Q: The target is the putative mRNA interferase YoeB from Cruoricaptor ignavus: MGQYFIEYSKRAAKDLKSLSTSSSPAIKKKIENLLEELENHPRKGIGSPERLKYYNGEIYSRTINKKDRLVYEILESEKVIIVVQFLGHYDDK

The starting nanobody, numbered sequentially rather than by an antibody scheme, is: QVQLVESGGGLVQVGGSLRLSCVVSGSAFSLSNVGWYRQAPGKRREMVADILSDGSTDYAGSVKGRFTISRDNAKKTSYLQMNNVKPEDTGVYYCRLTLLLDYWGQGTQVTVSS

Backbone model:
């Protein structure tokens, strides 16, 4: 196991509920794959993981689609991942 | 890929007990909700019990007080403890896993006999 326990922020929980009713099956599957990857290897995998350098802490972003990014913080000492959000601020065009 | 495998079904005498297991692979199990459903011949599939990712549970009135749903996130497994079984509990029991998509197992047969 080298597994992490995932916690949702209030925003992420709200985003997840919105995604359950509004997203295509393909996007839902990608999100489920991303979450499984976070539990096992949070720094590598699909969605082009990118370290966000201008924040305190170990924070990454991964692409869900053109407009939405999974943002999460790794609390390595606790083996916890805080998912901050699934949906971006704005739709990209 | 996500797979759900139910086990623990079989013959059980009226008033007896049986424990069903649903082992899940290929998913973020701890974030998912788990449900147990059953279907008797000639009847529609009905909800028996749910356990949400936060641990909260709900039961069909016909099994409340007799059945207990639980989950073990480390083993990616849900259990359905069936006590004081009745003939009307006979049927195929399915587990259901839901996060954003729905996944169903193939089912396990429970037959209650006198």
């Amino acid at each position: 196991m080298g597994q992490y326990f995932i916690e949702y922020s209030k925003r992420a929980a709200k985003d997840l509920k919105s995604l359950s009713t509004s997203s295509s099956p393909a996007i839902k599957k990608k999100i489920e794959n991303l979450l499984e990857e976070l539990e096992n290897h949070p720094r590598k995998g699909i969605g082009s993981p990118e370290r966000l350098k201008y924040y305190n802490g170990e924070i990454y972003s991964r692409t869900i689609n053109k407009k939405d990014r999974l943002v999460y913080e790794i609390l390595e000492s606790e083996k916890v991942i805080i998912v901050v959000q699934f949906l971006g601020h704005y739709d990209d065009k | 890929q996500v797979q759900l495998v139910e086990s623990g079904g079989g013959l059980v005498q009226v008033g007896g007990s049986l424990r069903l297991s649903c082992v899940v692979s290929g998913s973020a199990f701890s974030l998912s909700n788990v449900g147990w459903y059953r279907q008797a011949p000639g009847k529609r599939r009905e909800m028996v019990a749910d356990i949400l990712s936060d641990g909260s549970t709900d039961y069909a009135g016909s099994v409340k007080g007799r059945f207990t749903i639980s989950r073990d996130n480390a083993k990616k497994t849900s259990y359905l403890q069936m006590n004081n079984v009745k003939p009307e509990d006979t049927g195929v029991y399915y587990c259901r896993l839901t996060l954003l998509l729905d996944y169903w197992g193939q089912g396990t047969q429970v037959t209650v006999s006198s």

A: Every structure and every verdict on binding here comes from prediction, not measurement.

Q: What does L to F at binder position 101, in CDR3, do to complex formation?

A: It is predicted to favour it, and this mutant becomes the current lead. Leucine lies against the target's K28, K29 and E32. Phenylalanine keeps K28 and E32 and reaches P25, though it gives up K29 and a backbone hydrogen bond to E32. Its broad ring may cover this helix surface better.

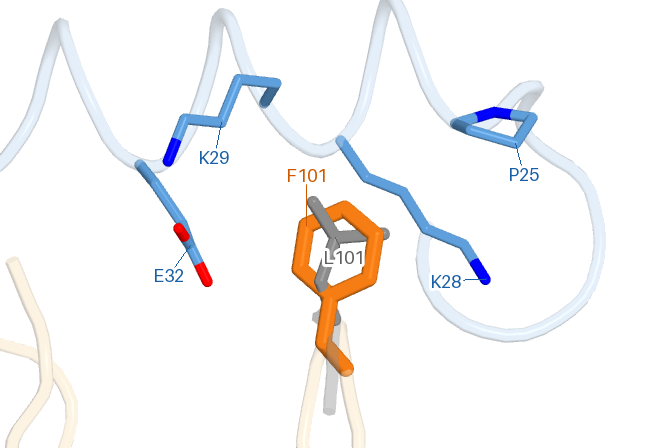
L to F at position 101 beside P25, K28, K29 and E32, with the old side chain gray, the new one orange and target residues blue. Only one of the repeated predictions is pictured each time, with dashes for its possible hydrogen bonds; the description keeps to bonds found in a majority of the models.

Q: Does F to I at position 101 strengthen or weaken binding?

A: It is predicted to weaken it, so phenylalanine stays. The mutant has no reliable pose to inspect, but a shorter, branched side chain may not span the target's P25, K28 and E32.

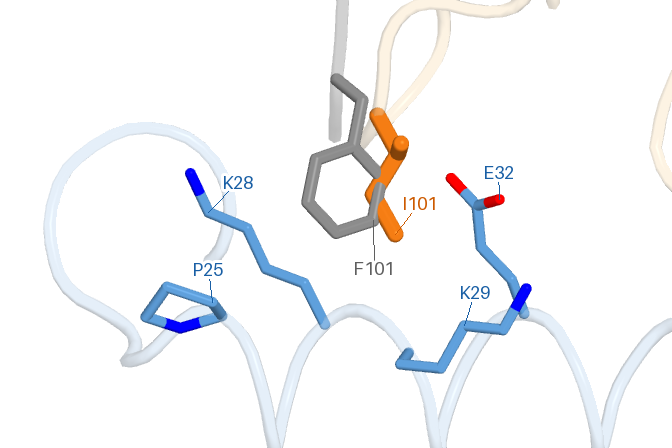
F to I at position 101, with target P25, K28, K29 and E32.

Q: Is A to G at position 28, in CDR1, a gain or a loss?

A: Seemingly neither; the prediction is a wash, and alanine stays. It only grazes the target's Y8, L16 and L35, so there is probably little to lose. Glycine brushes Y8 alone, while binder S27 gains a hydrogen bond to target E39.

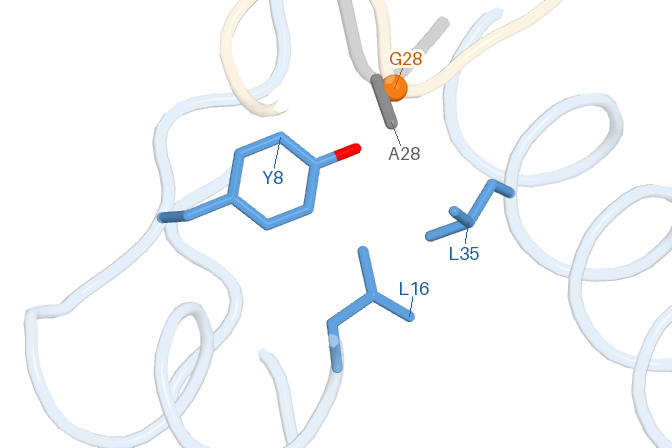
A to G at position 28, with target Y8, L16 and L35.

Q: Which way does affinity move with L to S at position 100?

A: Sharply downward, by prediction. This CDR3 leucine nestles among the target's L16, S20, K28, I31 and E32. Small, polar serine presumably cannot fill that partly hydrophobic site, and no dependable pose emerges.

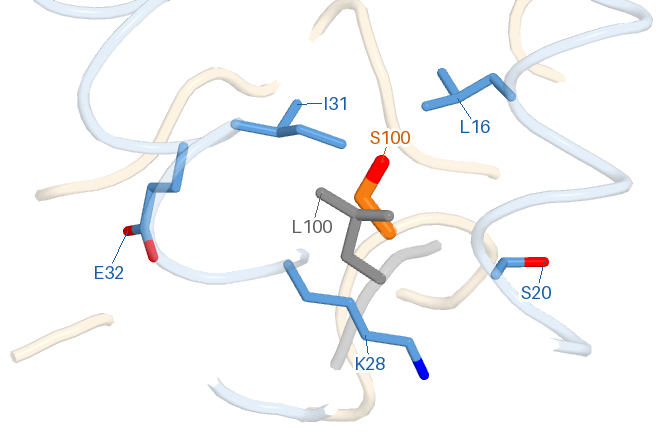
L to S at position 100, with target L16, S20, K28, I31 and E32.

Q: How does Y to A at position 103 affect complex formation?

A: It is predicted to disfavour it strongly. This CDR3 tyrosine hydrogen-bonds to the target's E32, which alanine's methyl group cannot do. The mutant's placement is uncertain.

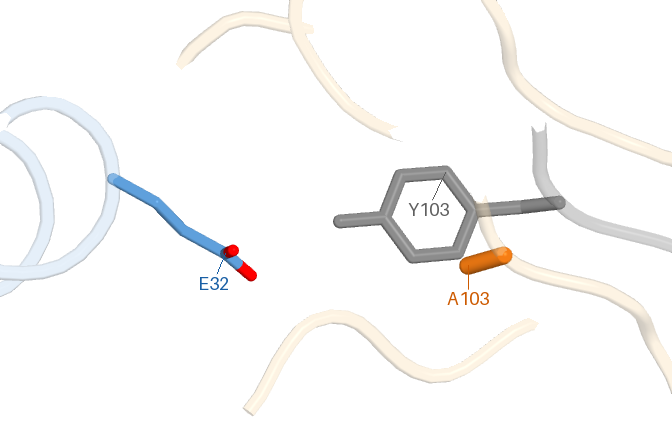
Y to A at position 103, with target E32.

Q: Is binding stronger or weaker with L to G at position 100?

A: It is predicted to be much weaker, with no trustworthy pose. Glycine offers no side chain to the target's L16 and I31, and may also loosen the loop.

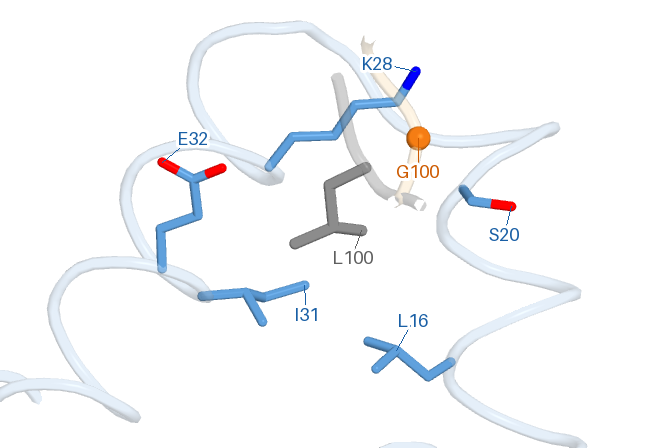
L to G at position 100, laid onto the earlier pose, with target L16, S20, K28, I31 and E32.

Q: Is L to Q at position 100 a gain or a loss?

A: Seemingly a large loss, and the prediction again leaves the pose unresolved. Glutamine is near leucine in size, which suggests that bulk is not enough: its polar amide probably suits the target's L16 and I31 poorly.

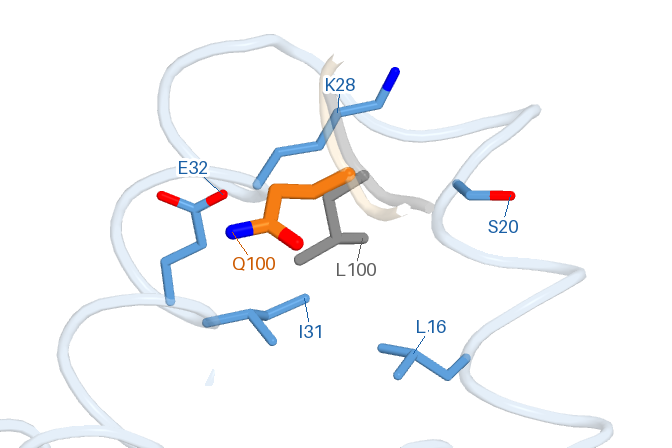
L to Q at position 100, laid onto the earlier pose, with target L16, S20, K28, I31 and E32.

Q: Where does affinity go with F to Q at position 101?

A: Predicted affinity goes down, and no firm pose is found. A flexible, polar side chain likely cannot replace the flat ring resting on the target's P25 and the carbon chain of K28.

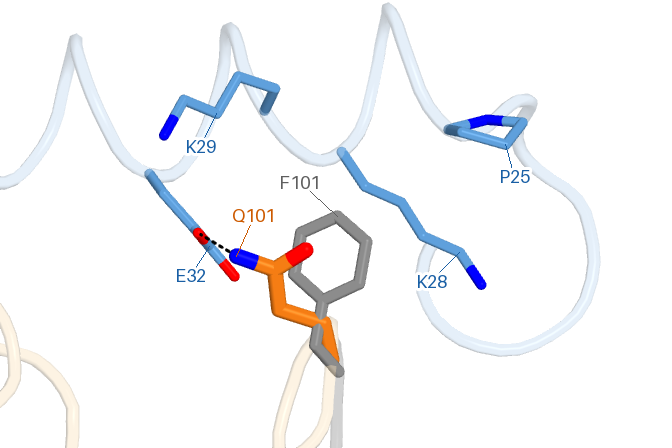
F to Q at position 101, with target P25, K28, K29 and E32.

Q: What does L to P at position 31, in CDR1, mean for complex formation?

A: It is predicted to favour it strongly, making this the current lead. Leucine contacts the target's Y8, A13 and L16. With proline the pose shifts, and the residue sits against I6, Y8 and L35, with a backbone hydrogen bond to Y8. Binder A28 now meets target L35 and E36, and binder F29's backbone bonds to E39, though a few other contacts go. Proline's rigidity may hold the loop in a shape that fits the target's strand.

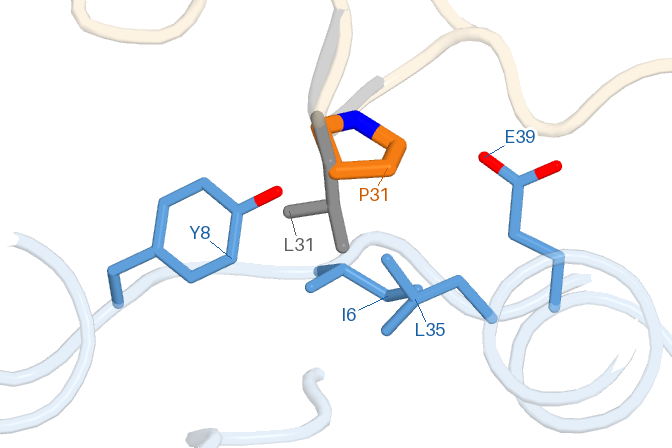
L to P at position 31, with the old binder laid onto the new pose and target I6, Y8, L35 and E39.

Q: Does L to M at position 100 strengthen or weaken binding?

A: It is predicted to weaken it greatly. Methionine keeps most of leucine's partners and adds the target's L19, but loses both packing and a backbone hydrogen bond with E32. The pose shifts, undoing the new contacts of binder A28 and F29. The site appears to need leucine's branched shape as well as its hydrophobicity.

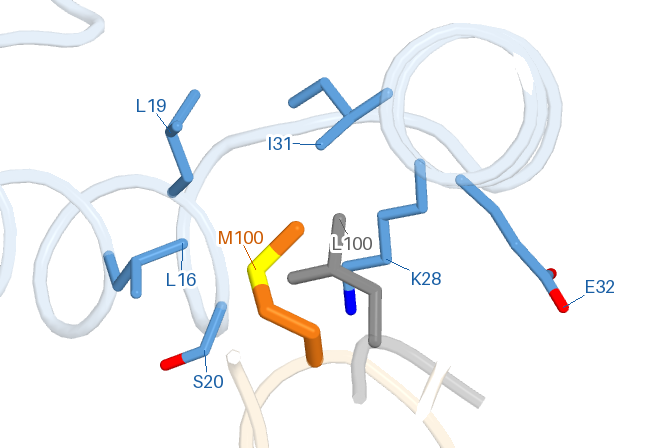
L to M at position 100, with target L16, L19, S20, K28, I31 and E32.

Q: Is S to L at position 27, in CDR1, a gain or a loss?

A: Seemingly a gain, and on that prediction it becomes the current lead. Serine only skims the target's E36 and E39, whereas leucine rests against E32, and binder A28 gains contact with E39. Glutamate's carbon stem can support a nonpolar neighbour, which may explain the benefit.

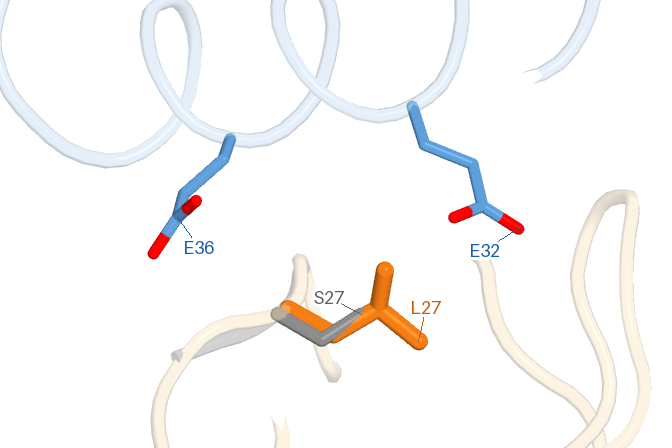
S to L at position 27, with target E32 and E36.

Q: Which way does affinity move with S to R at position 53, in CDR2?

A: Predicted affinity stays about level, so serine is kept. Arginine leans on the target's Y8, which serine hardly reaches, and binder Y103 gains a hydrogen bond to target K29. But binder P31 loses its bond to Y8 and A28 leaves E36, so the changes may cancel.

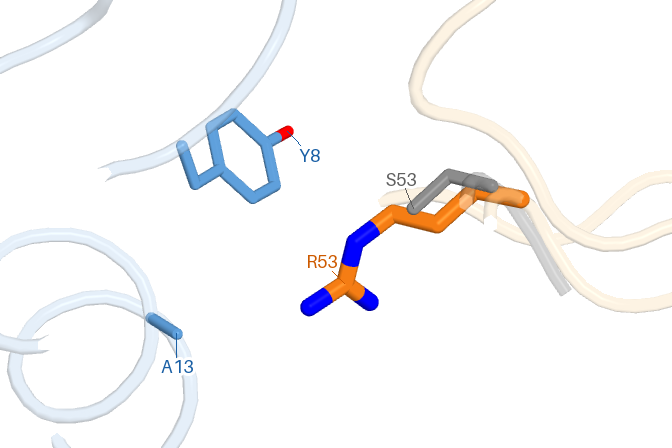
S to R at position 53, with target Y8 and A13.

Q: How does P to L at position 31 affect complex formation?

A: It is predicted to disfavour it strongly. Leucine still touches the target's I6 and Y8 and adds L35, but the backbone hydrogen bond to Y8 goes, as do contacts from binder A28 and L99. This supports the idea that proline contributes through loop shape.

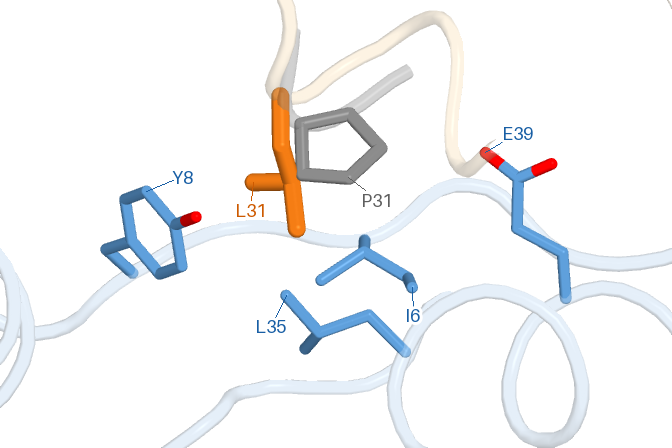
P to L at position 31, with target I6, Y8, L35 and E39.

Q: Is binding stronger or weaker with S to D at position 30, in CDR1?

A: It is predicted to be far weaker. Serine sits against the target's F5 and hydrogen-bonds to the backbone of I6 and, through both side chain and backbone, to E39. Aspartate holds no consistent contact and the binder docks differently, plausibly because E39 repels its negative charge.

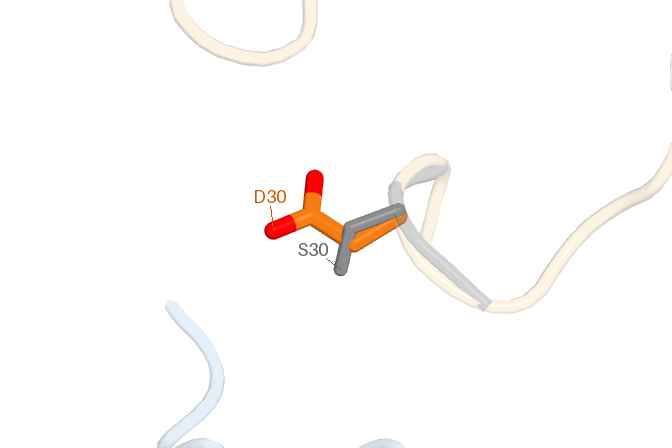
S to D at position 30, with the old binder laid onto the new pose and no target residue close enough to draw.

Q: Is S to H at position 30 a gain or a loss?

A: Seemingly a large loss, by prediction. Histidine keeps the target's F5 and the bond to I6's backbone, but neither bond to E39. A small hydroxyl appears to bridge strand and helix in a way the bulky ring cannot.

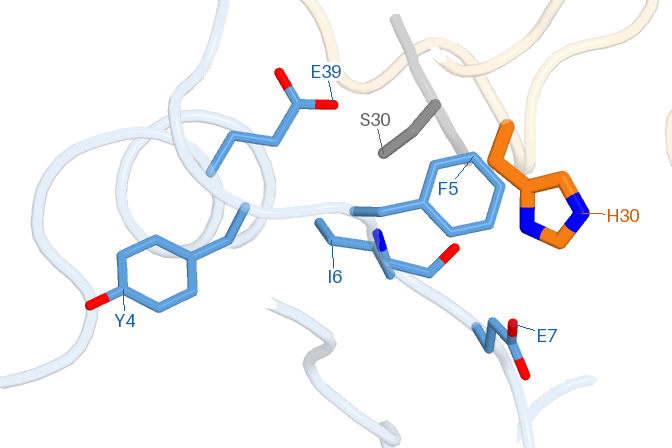
S to H at position 30, with target Y4, F5, I6, E7 and E39.

Q: Where does affinity go with A to L at position 28?

A: Steeply downward, as modelled. Leucine touches the same target residues, L35, E36 and E39, but binder L27 leaves E32, and the backbones of F29 and S30 lose their bonds to E39. The extra bulk probably props the loop away from the helix.

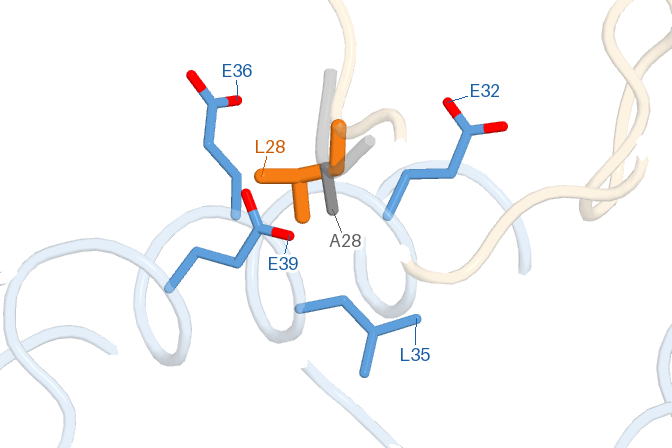
A to L at position 28, with target E32, L35, E36 and E39.

Q: What does Y to L at position 103 do to complex formation?

A: It is predicted to disfavour it heavily. Tyrosine both lies against the target's E32 and hydrogen-bonds to it, while leucine makes no lasting contact. As with alanine, a nonpolar side chain seems no substitute for the ring and its hydroxyl.

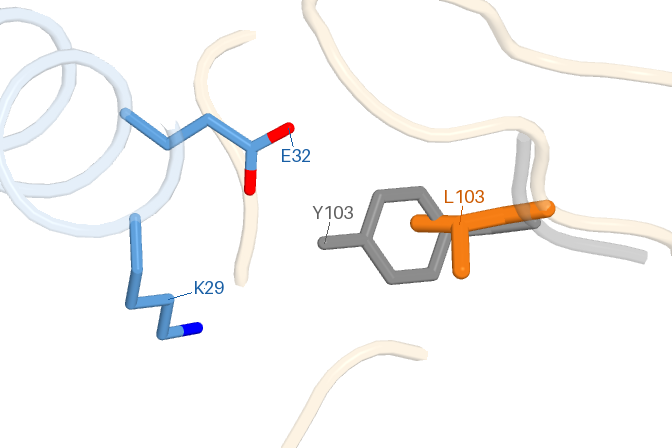
Y to L at position 103, with target K29 and E32.

Q: Does P to R at position 31 strengthen or weaken binding?

A: It is predicted to weaken it markedly. Arginine keeps the target's I6 and Y8 and forms a salt bridge with E7, but loses the backbone bond to Y8, while binder A28, S30 and L99 each shed a contact. The charge pair apparently cannot make up for proline's constraint on the loop.

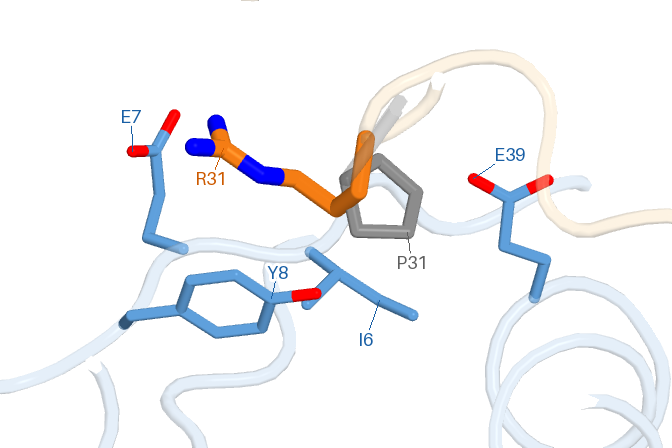
P to R at position 31, with target I6, E7, Y8 and E39.

Q: Which design comes out best overall?

A: The one carrying three swaps: L to F at position 101, L to P at position 31 and S to L at position 27. It is predicted to bind far better than the start, with a confidently modelled interface.

Its sequence is: QVQLVESGGGLVQVGGSLRLSCVVSGLAFSPSNVGWYRQAPGKRREMVADILSDGSTDYAGSVKGRFTISRDNAKKTSYLQMNNVKPEDTGVYYCRLTLLFDYWGQGTQVTVSS

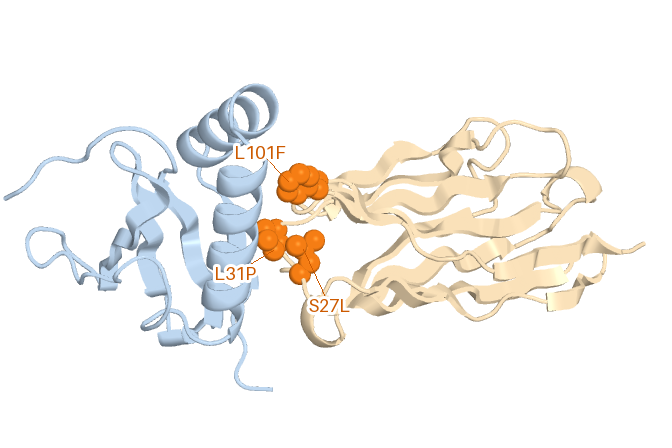
The whole final complex, with the target pale blue, the binder pale orange and side chains that differ from the start as orange spheres.

Q: What does this target want from a binder?

A: The predictions favour a grip by two loops. In CDR3, they want leucine at 100 against the target's L16 and I31, an aromatic ring at 101 over P25 and K28, and tyrosine at 103 bonding to E32. In CDR1, they want leucine at 27 against E32, a small residue at 28, serine at 30 linking I6 to E39, and proline at 31 against I6 and Y8.

They disfavour small, polar or unbranched replacements at 100, losing the ring at 101 or 103, bulk at 28, a larger or acidic residue at 30, and giving up proline at 31. An added contact, even a salt bridge, does not appear to pay when it disturbs the fit of its neighbours.